Side-chain changes in a minibinder against a bacterial putative nucleotidyltransferase

The starting design was an 85-residue helical minibinder that lay against its target, a putative nucleotidyltransferase from bacteria, mainly through its first and fourth helices. All structures and binding outcomes here were computed from models of the complex, and none was measured.

Target sequence: MKYQEVITILKDHQSELNNKGVLHAGVFGSVARGEANVHSDIDLLIDLDENKIPDLFAYANLLSYIQDLFANSQVDIANRATLKPHVRPSTEKDYLNAF

Starting design: MSEEEKEEEKERYFELLELLKKTASREVEKAIDLMKEILKSDDPKEWEEKFNEVIKLLKEASQTPSFEFKYYKNFLYEVDELLNQ

Predicted complex (target, then binder):
């Protein structure tokens, strides 16, 4: 899936993503670099409103919603606030914002 | 909590674990399956042994940048409280 397709899907679903606790979202990794194939994961970086995601139930519903938006690809969702230090530089370098 | 309410919460937790399995990595998937076994067991010794293995698997899964360990840790606390009522 190309980066423009990912960005469009995220923008088109911004209101529901906001309702489920996503403040900002974008793509990084191989899709953002133009290196993805049909089997590549879609790497998303998101900012979470923790008040809307108080527990594993809310988190699971969010993950399921996002995964269903990209039914033909595995989606890997990273929280910007808790991103591991060793991957932060490359993730931020690749990042392309949707909203 | 009544026995009926306890069984309803177990079913809710089981459904949650099925939902999480859709997006789980292999390590997280194994932990999910063990949590489901815990919820179906009436044996406190089995609970303890499998809780320990779940923690080990989730710590291994924490090597991935996208893994949100805090939500799983808090859930395990909830399961422990539910089972020991």
């Amino acid at each position: 899936m190309k980066y423009q397709e990912v960005i469009t899907i995220l923008k088109d679903h911004q209101s529901e993503l906001n309702n489920k606790g996503v403040l900002h979202a974008g793509v990084f990794g191989s899709v953002a670099r133009g290196e993805a194939n049909v089997h590549s994961d879609i790497d998303l970086l998101i900012d979470l409103d923790e008040n809307k995601i108080p527990d594993l139930f809310a988190y699971a519903n969010l993950l399921s919603y996002i995964q269903d938006l990209f039914a033909n690809s595995q989606v890997d969702i990273a929280n910007r606030a808790t991103l591991k230090p060793h991957v932060r530089p490359s993730t931020e370098k690749d990042y392309l914002n949707a909203f | 909590m009544s026995e009926e309410e306890k069984e309803e919460e177990k079913e809710r937790y089981f459904e949650l674990l099925e939902l999480l399995k859709k997006t789980a990595s292999r390590e997280v998937e194994k932990a999910i399956d063990l949590m489901k076994e815990i919820l179906k067991s009436d044996d406190p010794k089995e609970w303890e042994e499998k809780f320990n293995e779940v923690i080990k698997l989730l710590k291994e899964a924490s090597q991935t940048p996208s893994f949100e360990f805090k939500y799983y840790k808090n859930f395990l606390y909830e399961v422990d409280e539910l089972l020991n009522q």

In the binder's first helix, Arg12, Tyr13 and Leu16 gathered around target Phe57, while Leu16 and Leu20 covered target Leu56. In the fourth helix, Tyr71, Tyr72 and Phe75 also met Leu56. Polar links included salt bridges from binder Lys22 to target Asp68 and from binder Lys70 to target Glu50. This design was the first baseline, the best so far against which each new design was compared.

When lysine in place of Arg12, glycine in place of Leu20 and arginine in place of Lys70 were introduced, the predicted complex was far weaker. No reliable binding arrangement emerged. Glycine removed the side chain that had covered target Leu56 and Ala60, and it tends to destabilize helices, but its effect could not be separated from the other two changes.

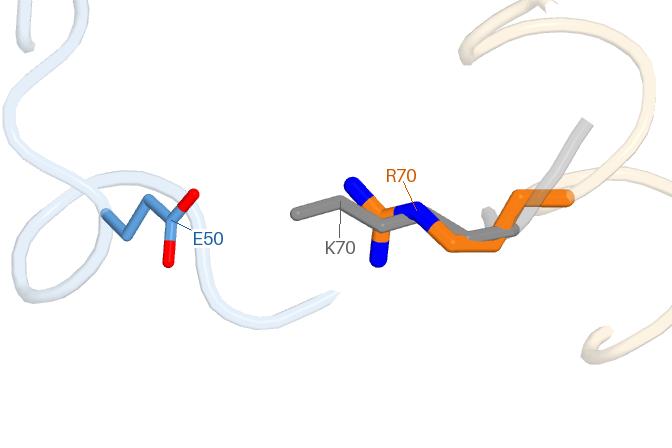
Arginine in place of Lys70 near target Glu50, laid onto the earlier pose, with the old side chain gray, the new one orange and target residues blue. The close-ups each come from a single predicted structure, whose polar contacts are dashed; the description keeps to bonds found in a majority of the models.

Lysine in place of Leu19, valine in place of Thr23 and glycine in place of Ser25 were flagged together as probably tighter than the baseline. Leu19 had rested on target Ala60 and Ser64, whereas lysine hydrogen-bonded to Asn61. Valine kept threonine's contact with target Gln67 and added Leu63 and Ser64. Position 25 made no lasting contact, and binder Ser66 lost its hydrogen bond to target Asp76. No single change could be credited, and all three entered the baseline.

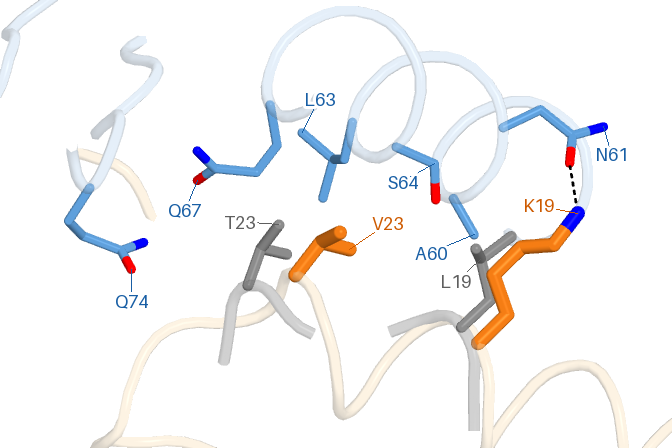
Valine in place of Thr23 and lysine in place of Leu19, with target Ala60, Asn61, Leu63, Ser64 and Gln67.

Glutamine in place of Lys19 was assessed next, and the verdict was a predicted gain. Glutamine kept the hydrogen bond to target Asn61, added bonds to Ser64 and the backbone of Ala60, and lay against Ala60. Its amide can both donate and accept hydrogen bonds, which probably suited this polar stretch of helix. Binder Phe75 also gained contact with target Phe57. Gln19 was carried forward.

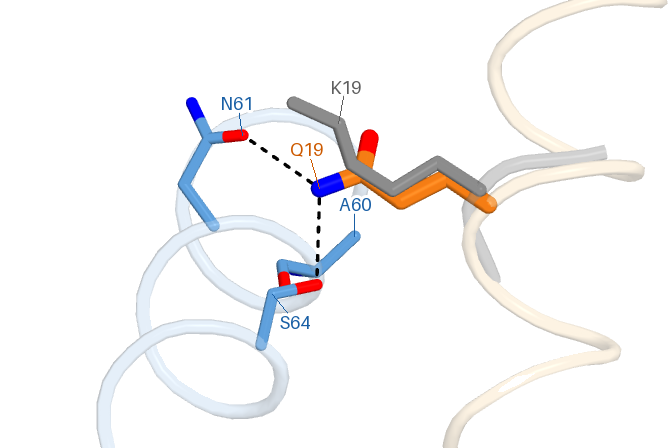
Glutamine in place of Lys19, with target Ala60, Asn61 and Ser64.

Valine in place of Leu20 was annotated as strongly affinity-reducing in the model. Leucine had spanned target Leu56 and Ala60, but valine reached only Leu56. Neighboring binder Gln19 also lost its hold on Ala60 and Asn61. The shorter side chain apparently left too little support for this part of the first helix. Leu20 stayed.

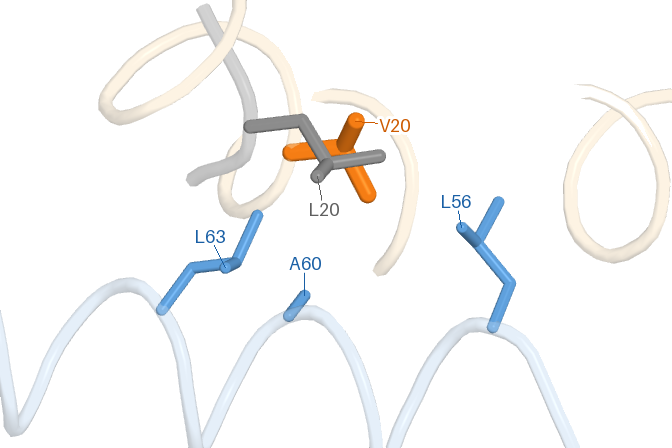
Valine in place of Leu20, with target Leu56, Ala60 and Leu63.

A quick pass on valine in place of Phe75 predicted badly hurt binding. The ring had touched target Leu56 and Phe57, while valine kept only Leu56. Farther off, binder Pro65 left target Val87 and binder Glu68 lost its hydrogen bond to target Thr82, suggesting that the ring helped seat the whole fourth helix.

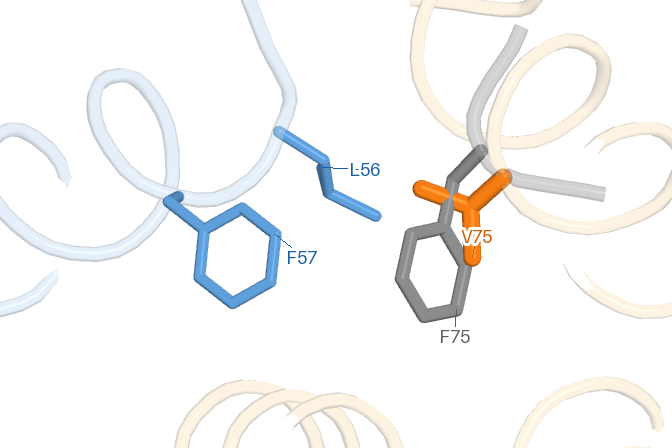
Valine in place of Phe75, with target Leu56 and Phe57.

With tryptophan in place of Leu16, threonine in place of Ser62 and histidine in place of Phe75, computed affinity came out far behind the baseline. The binder found no dependable placement. Leu16 and Phe75 had shared target Leu56 and Phe57, and Ser62 had made a backbone hydrogen bond to target Lys84. Added bulk or polarity at the hydrophobic patch was a plausible cause, though neither was isolated.

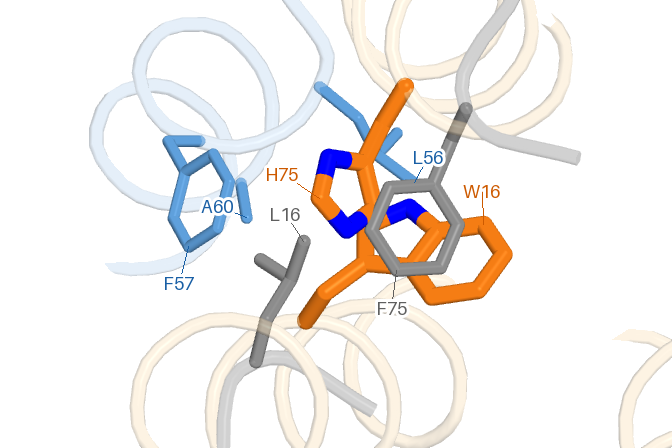
Tryptophan in place of Leu16 and histidine in place of Phe75, laid onto the earlier pose, with target Leu56, Phe57 and Ala60.

When tyrosine in place of Arg12 was introduced, the complex was predicted to be much weaker. Arginine had lain against target Phe57, and without it the model gave no trustworthy arrangement. Its flexible chain and flat, charged tip can both associate with an aromatic ring, a fit that the stiffer tyrosine may have been unable to reproduce.

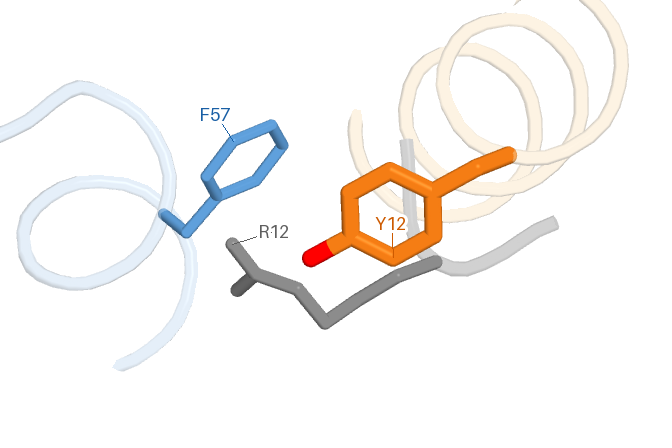
Tyrosine in place of Arg12, with target Phe57.

Phenylalanine in place of Tyr13 was flagged as probably far looser than the baseline. Only a hydroxyl was removed, yet the binder's position became uncertain. Tyr13 had leaned on target Phe57 with no hydrogen bond to the target, so the contacts did not explain the result.

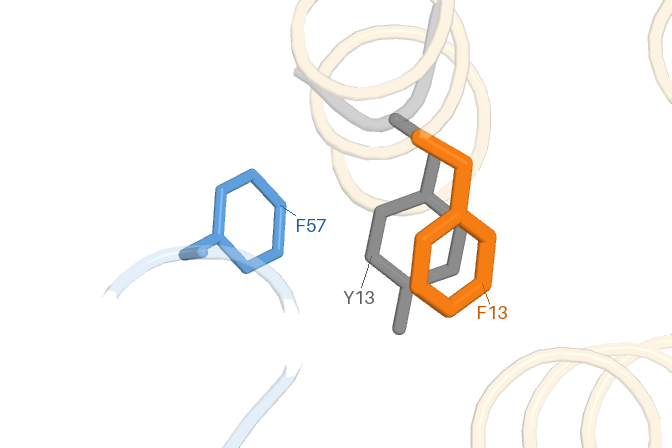
Phenylalanine in place of Tyr13, with target Phe57.

For alanine in place of Ser62, the computed verdict was neutral. This loop residue kept its hydrogen bond to target Lys84, as expected for a bond made through the backbone, and binder Ser66 regained its bond to target Asp76. The baseline kept serine.

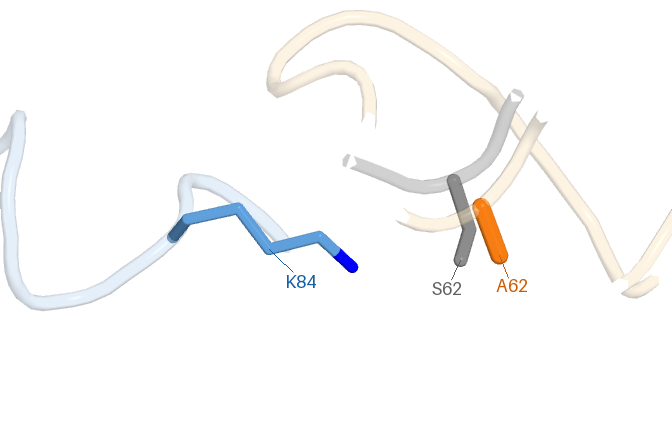
Alanine in place of Ser62, with target Lys84.

Leucine in place of Tyr71 was annotated as likely affinity-enhancing. Tyrosine had hydrogen-bonded to the backbone of target Ile53 and touched Ile53, Asp55, Leu56 and Tyr59. Leucine kept only Asp55 and Tyr59, but binder Phe67 now settled against target Leu48, Glu50 and Ile53. The smaller residue probably made room for that ring, outweighing the lost contacts, which also included binder Ser62, Pro65 and Glu68 with target Lys84, Val87 and Thr82, respectively. Leu71 joined the baseline.

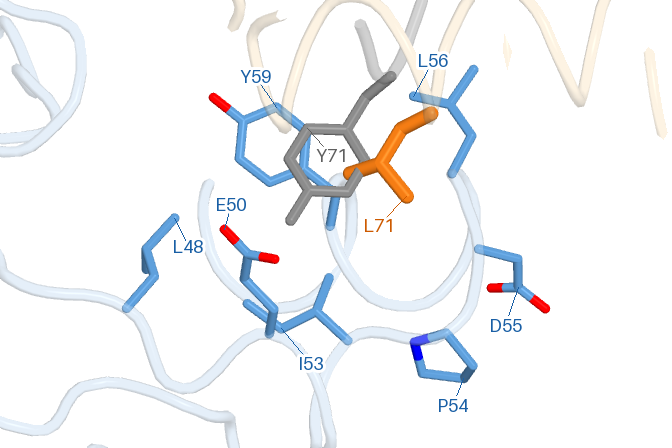
Leucine in place of Tyr71, with target Leu48, Glu50, Ile53, Asp55, Leu56 and Tyr59.

Phenylalanine in place of Val23, aspartate in place of Glu68 and tyrosine in place of Leu71 together seemed to hurt predicted binding severely. The binder shifted. Phe23 touched target Leu63, Ser64 and Gln67, Asp68 bonded to target Asn79 but left Tyr59, and Tyr71 returned to target Ile53. Binder Lys70 recovered its salt bridge to target Glu50, while Phe67 lost its whole patch. That fitted the idea that Tyr71 and Phe67 competed for space, without proving it.

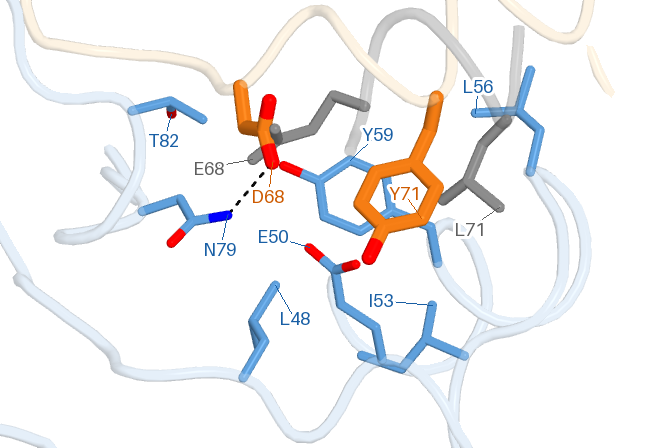
Tyrosine in place of Leu71 and aspartate in place of Glu68, with target Ile53, Tyr59, Asn79 and Thr82.

The modelled affinity with only aspartate in place of Glu68 came out behind the baseline. Glutamate had lain against target Tyr59 and Asn79 and hydrogen-bonded to Asn79, whereas aspartate kept just Tyr59. In both aspartate designs the shorter chain held only one of these partners, so reach probably mattered. The loss was smaller than with all three changes.

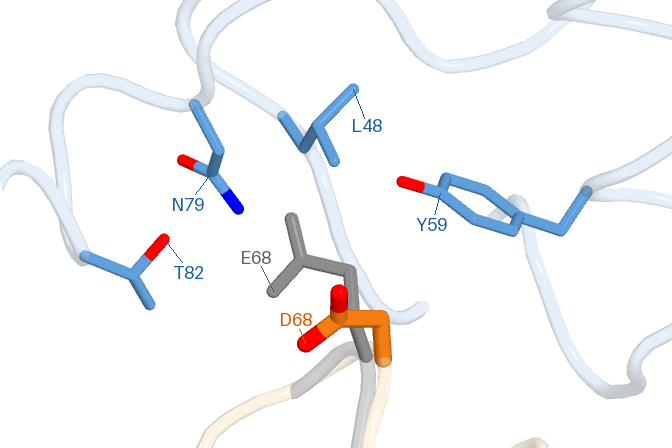
Aspartate in place of Glu68, with target Leu48, Tyr59, Asn79 and Thr82.

When tryptophan in place of Phe67 was introduced, the modelled complex was far weaker. The larger ring kept target Leu48, Glu50 and Ile53 and added Tyr59, but binder Glu68 lost both its contact and its hydrogen bond with target Asn79. The extra bulk seemed to gain surface at its neighbor's expense.

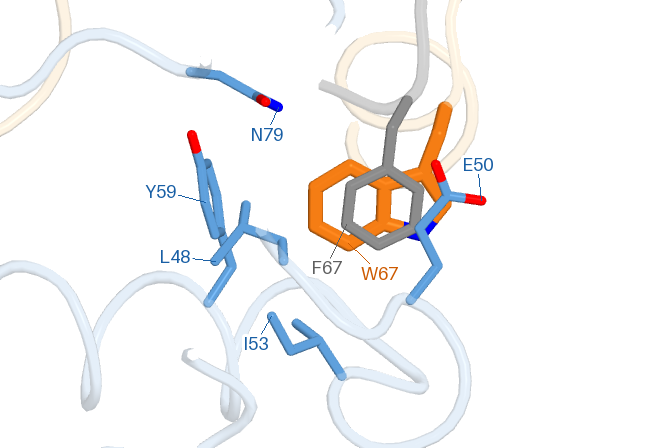
Tryptophan in place of Phe67, with target Leu48, Glu50, Ile53, Tyr59 and Asn79.

Alanine in place of Ser62, now on the Leu71 baseline, was flagged as probably indistinguishable from it. Neither residue held a lasting target contact in this arrangement, so the hydroxyl presumably had little to contribute. Serine again stayed.

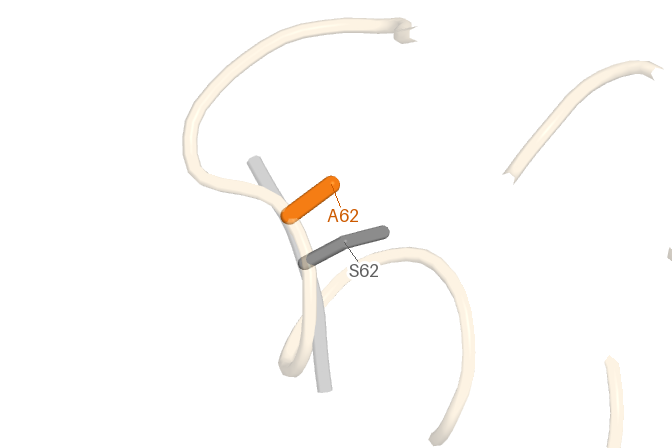
Alanine in place of Ser62, with no target residue close enough to be drawn.

Tryptophan in place of Tyr13, arginine in place of Ala61 and tyrosine in place of Phe75 were assessed together, and the verdict was a large predicted loss. Trp13 still met target Phe57, and Arg61, like alanine, only grazed target Lys84. Tyr75 kept target Leu56 but lost Phe57. The enlarged aromatics may have fitted poorly around Phe57, though these small contact differences did not identify a cause.

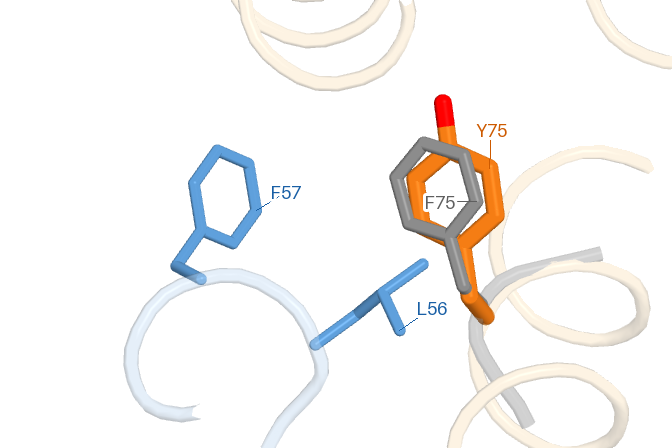
Tyrosine in place of Phe75, with target Leu56 and Phe57.

Lysine in place of Tyr77 was annotated as affinity-neutral in the prediction. Neither side chain engaged the target consistently. Binder Phe75 lost its contact with target Phe57 at no evident cost, so that contact alone was unlikely to explain the earlier losses involving position 75. Tyr77 was retained.

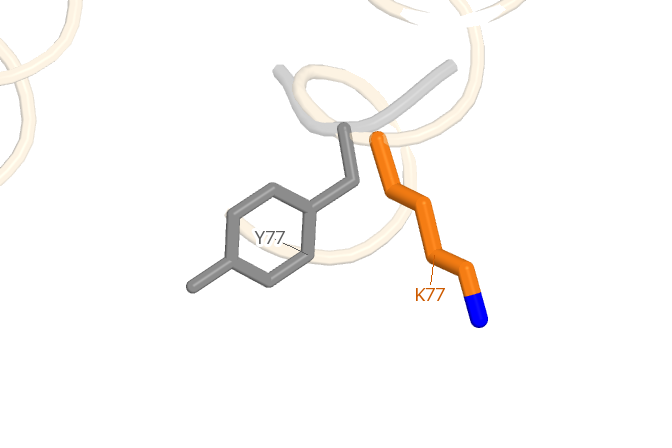
Lysine in place of Tyr77, with no target residue close enough to be drawn.

A quick pass on phenylalanine in place of Ala24, tyrosine in place of Phe67 and leucine in place of Tyr72 predicted greatly hurt binding. No credible bound arrangement was found. Ala24 had just brushed target Leu63, Phe67 had occupied the patch by Leu48 and Ile53, and Tyr72 had covered Leu56. Crowding, a buried hydroxyl or lost cover could each have contributed.

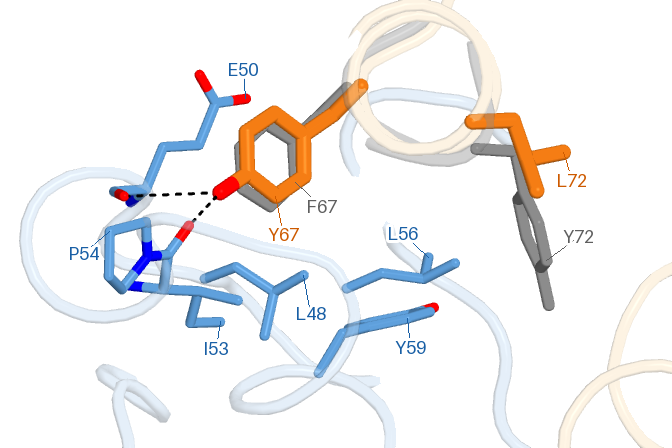
Tyrosine in place of Phe67 and leucine in place of Tyr72, with target Leu48, Glu50, Ile53, Leu56 and Tyr59.

With leucine in place of Ser66, lysine in place of Phe67 and isoleucine in place of Phe75, expected affinity came out far behind. The binder could not be placed reliably. Ser66 had rested on target Thr82, and the two rings had met hydrophobic residues, including target Leu48 and Leu56. Removing both rings was a likely cause, and any attraction between lysine and target Glu50 did not rescue the design.

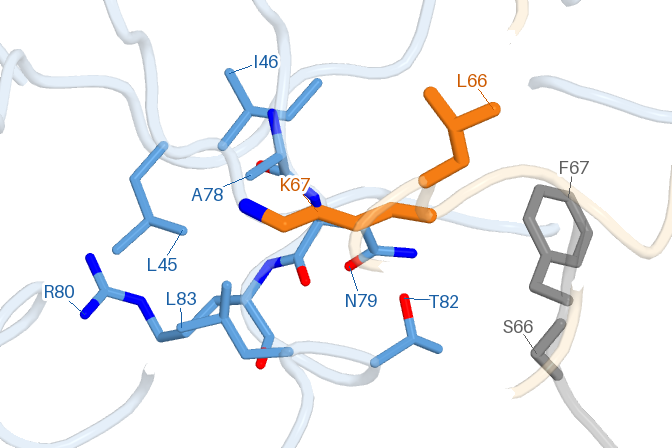
Lysine in place of Phe67 and leucine in place of Ser66, laid onto the earlier pose, with target Ala78, Asn79, Arg80 and Thr82.

When methionine in place of Leu20 was introduced, the predicted complex was about as tight as the baseline. Methionine kept target Leu56 and Ala60 and added Tyr59, while binder Val23 lost target Gln67. Unlike valine, it was apparently long enough to do leucine's job. Leu20 remained.

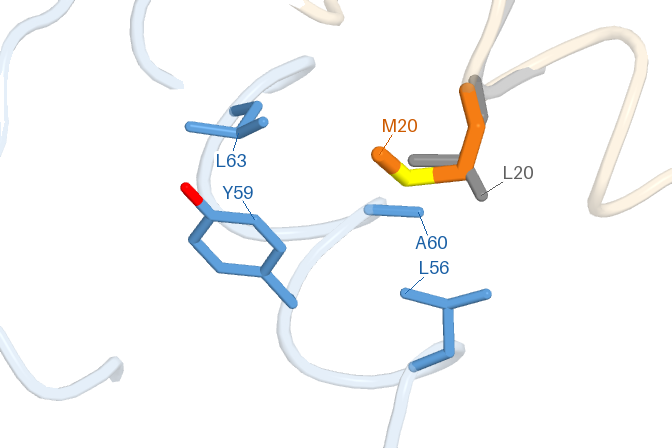
Methionine in place of Leu20, with target Leu56, Tyr59, Ala60 and Leu63.

The best design overall carried glutamine in place of Leu19, valine in place of Thr23, glycine in place of Ser25 and leucine in place of Tyr71. It was predicted to bind far better than the start, with a confidently modelled interface.

Final design: MSEEEKEEEKERYFELLEQLKKVAGREVEKAIDLMKEILKSDDPKEWEEKFNEVIKLLKEASQTPSFEFKLYKNFLYEVDELLNQ

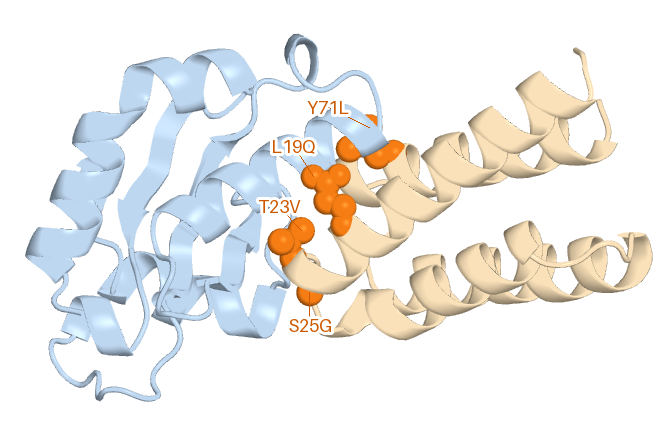
The whole final complex, with the target pale blue, the binder pale orange and side chains that differ from the start as orange spheres.

The predictions favored close cover of target Leu56 and Phe57 by binder Arg12, Tyr13, Leu16, Leu20, Tyr72 and Phe75. Position 20 needed a hydrophobic side chain long enough to reach target Ala60, either leucine or methionine. Alongside it, glutamine at 19 suited target Ala60, Asn61 and Ser64, and valine at 23 met Leu63 and Gln67, though its benefit was never isolated. At the other patch, the models favored phenylalanine at 67 against target Leu48, Glu50 and Ile53, leucine at 71 to leave it room, and glutamate at 68 to reach target Tyr59 and Asn79.

The predictions argued against valine at binder positions 20 or 75, aspartate at 68, tryptophan at 67, tyrosine at 12 and phenylalanine at 13. Alanine at 62 and lysine at 77 made little difference. Overall, this target appeared to prefer side chains sized to preserve their neighbors' contacts, even over larger ones that touched more of its surface.